User: The target is acylphosphatase: METRKLIVSGIVQGVGFRWSTQALANKMNIPGTVKNNPDGTVTIYLQGESSDIDHFIEKLPSASGFAHIENIEQESVPSVEKMHDFHVLY
The starting nanobody is: QVQLVESGGALVQPGGSLRLSCAASGRTFSIDSIRWYRQAPGKEREWVAYILLPGGRTLYEDSVKGRFTISRDDARNTVYLQMNSLKPEDTAVYYCAAVDERDGEFYEYWGQGTQVTVSS
Where do they meet?

Model: All structures and binding verdicts here are computed, not measured. With each chain numbered sequentially, the nanobody covers the target loop from Gly10 to Gly16, combining backbone hydrogen bonds with nonpolar contacts. Target Arg18, Trp19, Phe66 and Tyr90 lie around it.

User: What happens with Ser33 to Met and Arg57 to Phe in the nanobody?

Model: Ser33 in CDR1 and Arg57 in CDR2 hydrogen-bond to the target backbone at Gly14 and Gly10, respectively. The design is disfavored by the calculation. It has no reliable pose, perhaps because neither new side chain can replace those bonds.

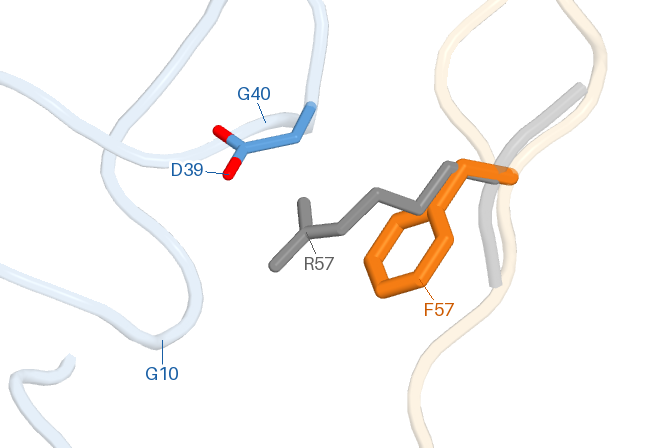
Arg57 to Phe, overlaid on the parent pose near target Gly10, Asp39 and Gly40, with the old side chain gray, the new orange and the target blue. Throughout, dashed lines are the polar contacts of just the one model drawn; the text goes by what most predictions agree on, which may be fewer bonds.

User: And Asp32 to Phe with Pro54 to Arg?

Model: Asp32 grazes target Gly14, while Pro54 has no consistent contact. The pair is predicted to diminish binding sharply. No clear pose emerges, and such sparse contacts do not explain the loss.

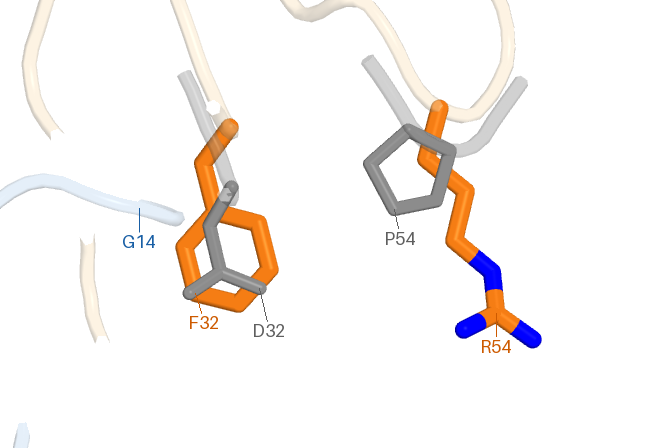
Asp32 to Phe and Pro54 to Arg, with target Gly14.

User: What about Ile34 to Val and Asp103 to Ile?

Model: Ile34 makes no steady contact, and Asp103 in CDR3 hydrogen-bonds to target Tyr90. The calculation favors this design, which becomes the parent sequence for further mutations. Val34 also lacks steady contact, while Ile103 brushes target Trp19 and Tyr90. A nonpolar residue may suit those rings, though either mutation could be responsible.

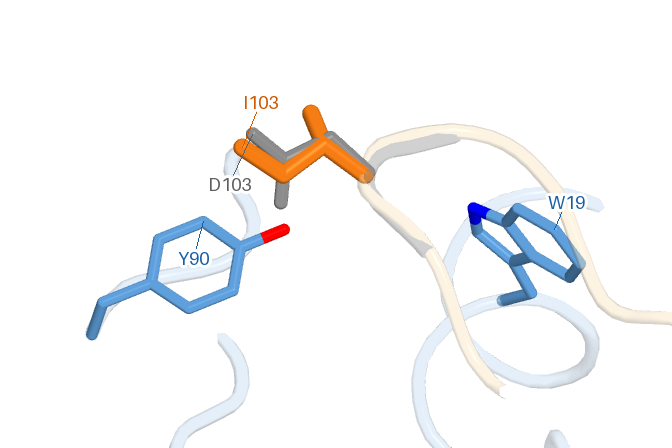
Asp103 to Ile, with target Trp19 and Tyr90.

User: Leu59 to Met with Glu101 to Ala?

Model: Leu59 rests on target Gly10 and Ile11. Glu101 hydrogen-bonds to the backbone of target Val15 and Gly16 and forms a salt bridge with Arg18. This design is strongly disfavored by the calculation. Its placement is uncertain; alanine cannot make those polar links, a plausible cause, though Met59 may contribute.

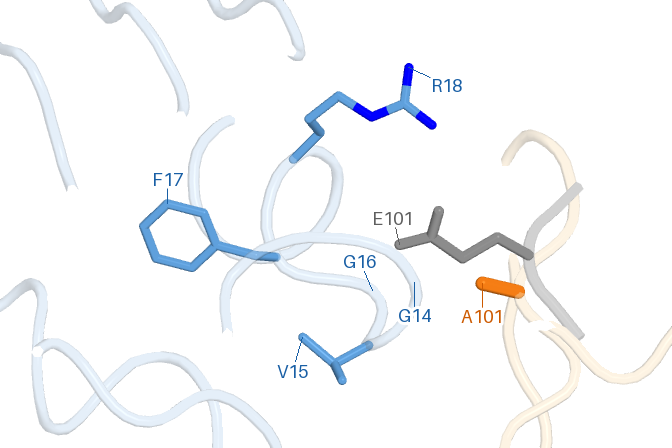
Glu101 to Ala, with target Gly14 through Arg18.

User: What does Val99 to Pro do?

Model: Val99 in CDR3 lies against target Gly14 and Val15. Proline is predicted to diminish binding greatly. No dependable pose results, possibly because proline removes a backbone NH and distorts the base of CDR3.

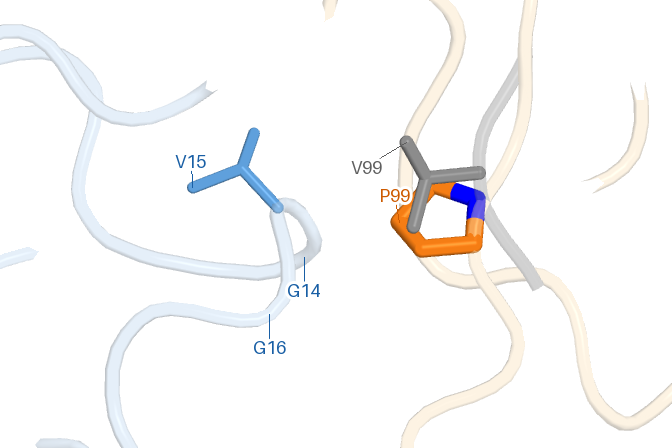
Val99 to Pro, with target Gly14, Val15 and Gly16.

User: Glu101 to Ser together with Arg102 to Glu?

Model: Glu101 holds the target loop and Arg18, while Arg102 skims target Trp19. The calculation heavily disfavors the pair and leaves the pose unresolved. Serine is short and neutral, and an acid one position along apparently cannot substitute.

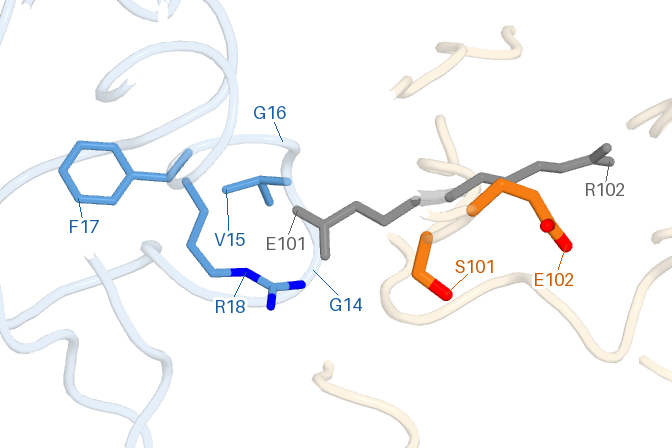
Glu101 to Ser and Arg102 to Glu, with target Gly14 through Arg18.

User: How about Tyr50 to Arg?

Model: Tyr50 in CDR2 leans on target Ile11 and hydrogen-bonds to the Gln13 backbone. Predicted binding diminishes steeply, with no trustworthy pose. A flexible, charged chain probably replaces the ring poorly beside Ile11.

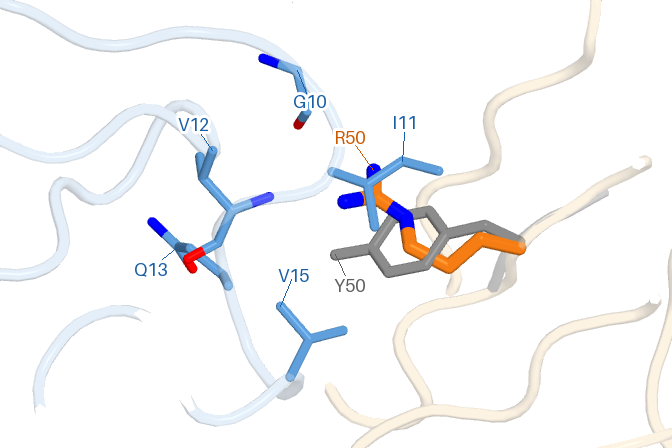
Tyr50 to Arg, overlaid on the parent pose near target Ile11, Gln13 and Val15.

User: And Tyr50 to Val with Leu59 to Ser?

Model: Both original residues touch target Ile11, and Tyr50 also bonds to Gln13. The calculation strongly disfavors the design. It cannot be placed reliably, perhaps because two shorter side chains leave Ile11 uncovered.

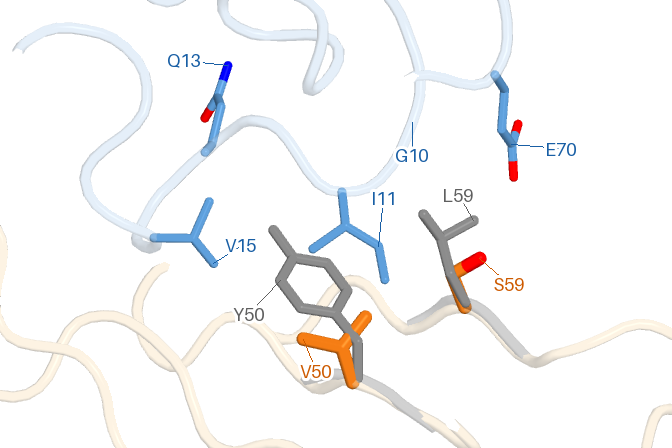
Tyr50 to Val and Leu59 to Ser, overlaid on the parent pose near target Gly10, Ile11 and Gln13.

User: Leu52 to Asp plus Phe106 to Met?

Model: Leu52 meets target Gln13, and Phe106 sits against target Gly16, Trp19 and Phe66. These mutations are predicted to diminish binding severely. The pose is unsettled; an acid replacing a nonpolar contact, the lost ring, or both may be responsible.

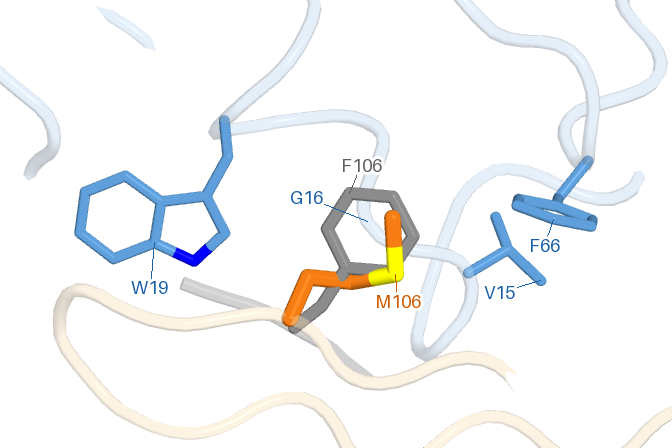
Phe106 to Met, with target Gly16, Trp19 and Phe66.

User: What about Arg35 to Trp?

Model: Arg35 in CDR1 lies against target Phe66 and hydrogen-bonds to its backbone. Tryptophan is disfavored by the calculation. No convincing pose appears, and the double ring may be too bulky here.

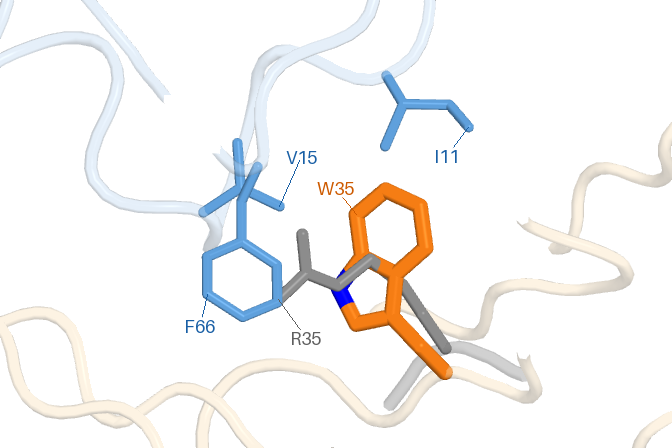
Arg35 to Trp, with target Ile11, Val15 and Phe66.

User: Ile103 to Val with Glu105 to Ile?

Model: Both residues lightly touch target Trp19, and Ile103 also grazes Tyr90. The pair is predicted to diminish binding. Val103 settles against Tyr90, Ile105 only brushes Trp19, and binder Glu101 shifts a hydrogen bond from target Val15 to Gly14. These changes offer no clear explanation.

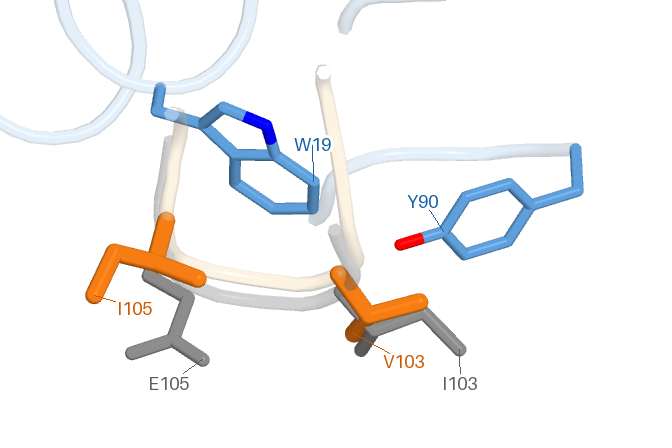
Ile103 to Val and Glu105 to Ile, with target Trp19 and Tyr90.

User: Leu59 to Gly and Gly104 to Lys?

Model: Leu59 covers target Gly10 and Ile11, while Gly104 just reaches target Trp19. The calculation disfavors this by a wide margin, finding no firm pose. Removing leucine's side chain probably costs packing, and lysine may strain CDR3.

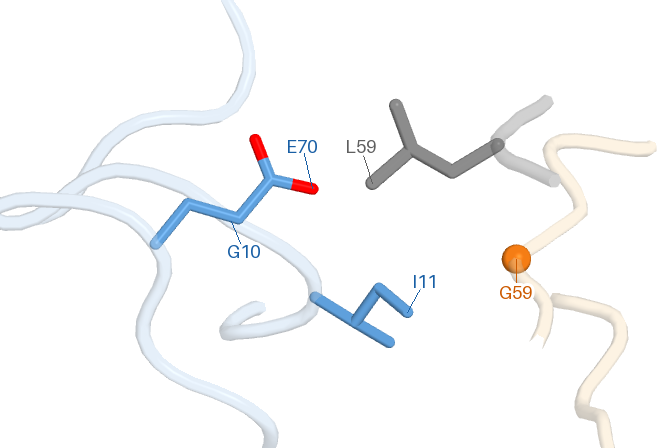
Leu59 to Gly, with target Gly10, Ile11 and Glu70.

User: How does Tyr50 to Phe with Gly104 to Leu fare?

Model: Tyr50 engages target Ile11 and the Gln13 backbone, and Gly104 skims target Trp19. Binding is predicted to diminish greatly. The pose is uncertain, and the missing hydroxyl cannot be separated from the loss of glycine's flexibility as a cause.

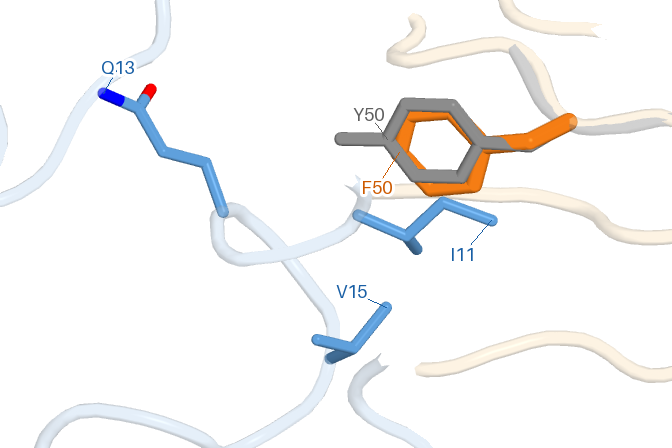
Tyr50 to Phe, overlaid on the parent pose near target Ile11, Gln13 and Val15.

User: And Tyr50 to Ala alone?

Model: Tyr50 again starts against target Ile11 and Gln13. Alanine is strongly disfavored by the calculation, with no reliable pose. As the only mutation, it suggests that tyrosine's ring, hydroxyl or both matter in their own right.

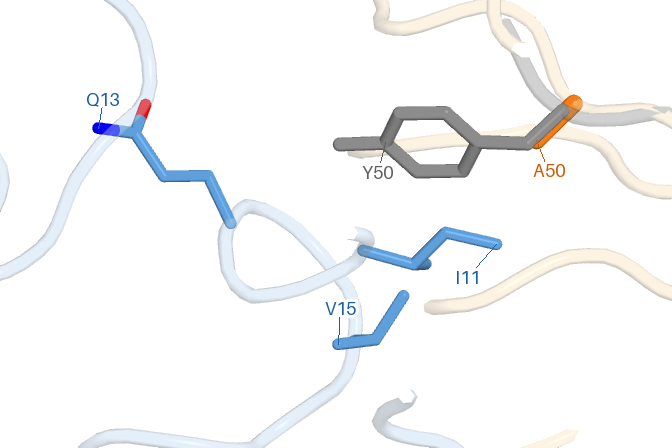
Tyr50 to Ala, overlaid on the parent pose near target Ile11, Gln13 and Val15.

User: What about Arg35 to Phe?

Model: Arg35 contacts target Phe66 and bonds to its backbone. The mutation is predicted to boost binding greatly and joins the parent sequence. Phe35 nestles against target Ile11, Val15 and Phe66. Binder Tyr37 and Val99 now also reach Phe66, and Ile103 presses on target Trp19, although some contacts with target Gly14 and Glu101's bond to Val15 disappear. This hydrophobic patch likely suits a phenyl ring better than a charge.

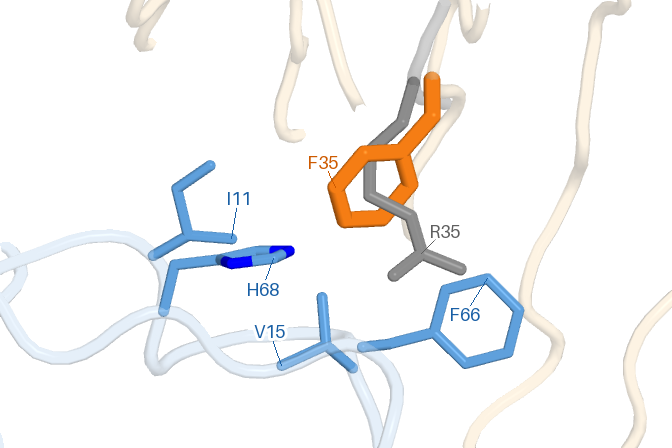
Arg35 to Phe, with target Ile11, Val15, Phe66 and His68.

User: Phe35 to Leu with Arg102 to Lys?

Model: Phe35 spans that patch, and Arg102 has a backbone hydrogen bond with target Trp19. Predicted binding is essentially unchanged, so the parent sequence stays. Lys102 keeps the bond, Leu35 retains only target Ile11, and binder Ala97 picks up target Phe66 as Phe106 leaves it. A smaller hydrophobic residue seems tolerable at 35, perhaps because its neighbors adjust.

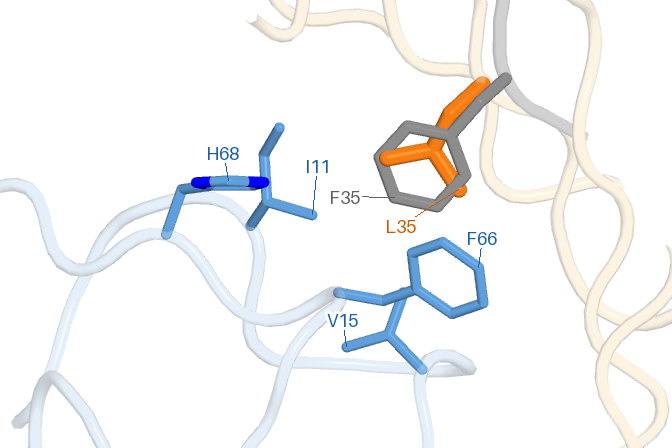
Phe35 to Leu, with target Ile11, Val15, Phe66 and His68.

User: Leu52 to Ser and Phe106 to Tyr?

Model: Leu52 rests on target Gln13, and Phe106 on target Gly16 and Phe66. The calculation heavily disfavors the pair. Ser52 loses steady contact, and Tyr106 exchanges Phe66 for Trp19. Binder Tyr50 loses its Gln13 bond, and Phe35 and Trp47 leave target Ile11. That loosening probably outweighs gains such as a salt bridge from Arg57 to target Glu70.

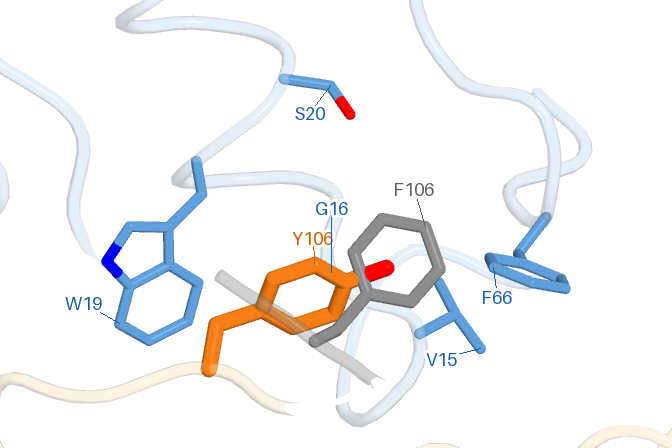
Phe106 to Tyr, with target Gly16, Trp19 and Phe66.

User: Ile103 to Val with Phe106 to Val?

Model: Ile103 lies against target Trp19, and Phe106 against target Gly16 and Phe66. Together the mutations are predicted to boost binding, and both enter the parent sequence. Val103 only grazes target Trp19 and Tyr90, while Val106 keeps Gly16. Reduced contact does not explain the gain, though smaller side chains might let CDR3 settle more easily.

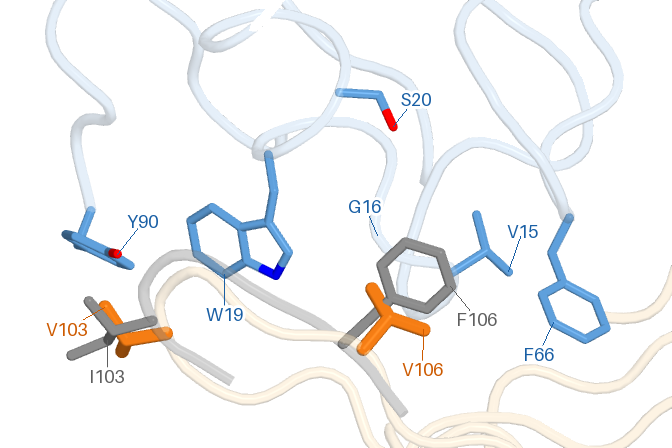
Phe106 to Val and Ile103 to Val, with target Gly16, Trp19, Phe66 and Tyr90.

User: Which design ranks highest overall?

Model: The one carrying Val34, Phe35, Val103 and Val106, which the calculation strongly favors over the start and models with a confident interface: QVQLVESGGALVQPGGSLRLSCAASGRTFSIDSVFWYRQAPGKEREWVAYILLPGGRTLYEDSVKGRFTISRDDARNTVYLQMNSLKPEDTAVYYCAAVDERVGEVYEYWGQGTQVTVSS

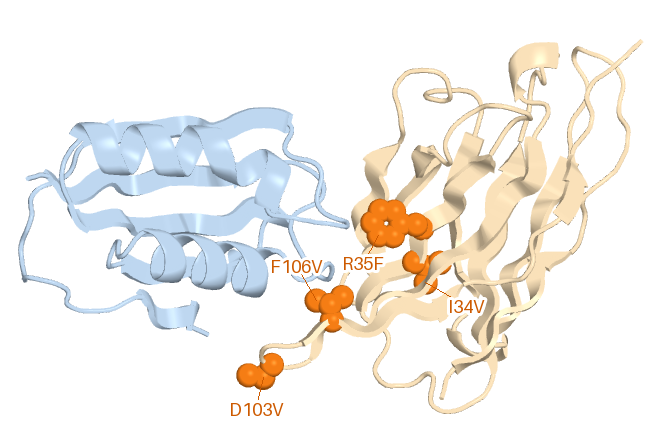
The whole complex, with the target pale blue, the binder pale orange and side chains differing from the start as orange spheres.

User: What does this target want from a binder?

Model: The predictions favor polar links to the target loop's backbone, surrounded by nonpolar packing. Binder Ser33, Tyr50, Arg57 and Glu101 supply the hydrogen bonds, with Glu101 also pairing with target Arg18. Binder Trp47, Leu52, Leu59 and Val99 cover the loop. Position 35, facing target Ile11, Val15 and Phe66, fares best with a moderately sized hydrophobic residue, phenylalanine or apparently leucine, and valines at 103 and 106 are favored together.

The predictions argue against replacing Tyr50, placing proline at 99, or having arginine or tryptophan at 35. They also favor keeping Glu101, Leu52, Leu59 and Gly104, although that evidence comes only from paired mutations.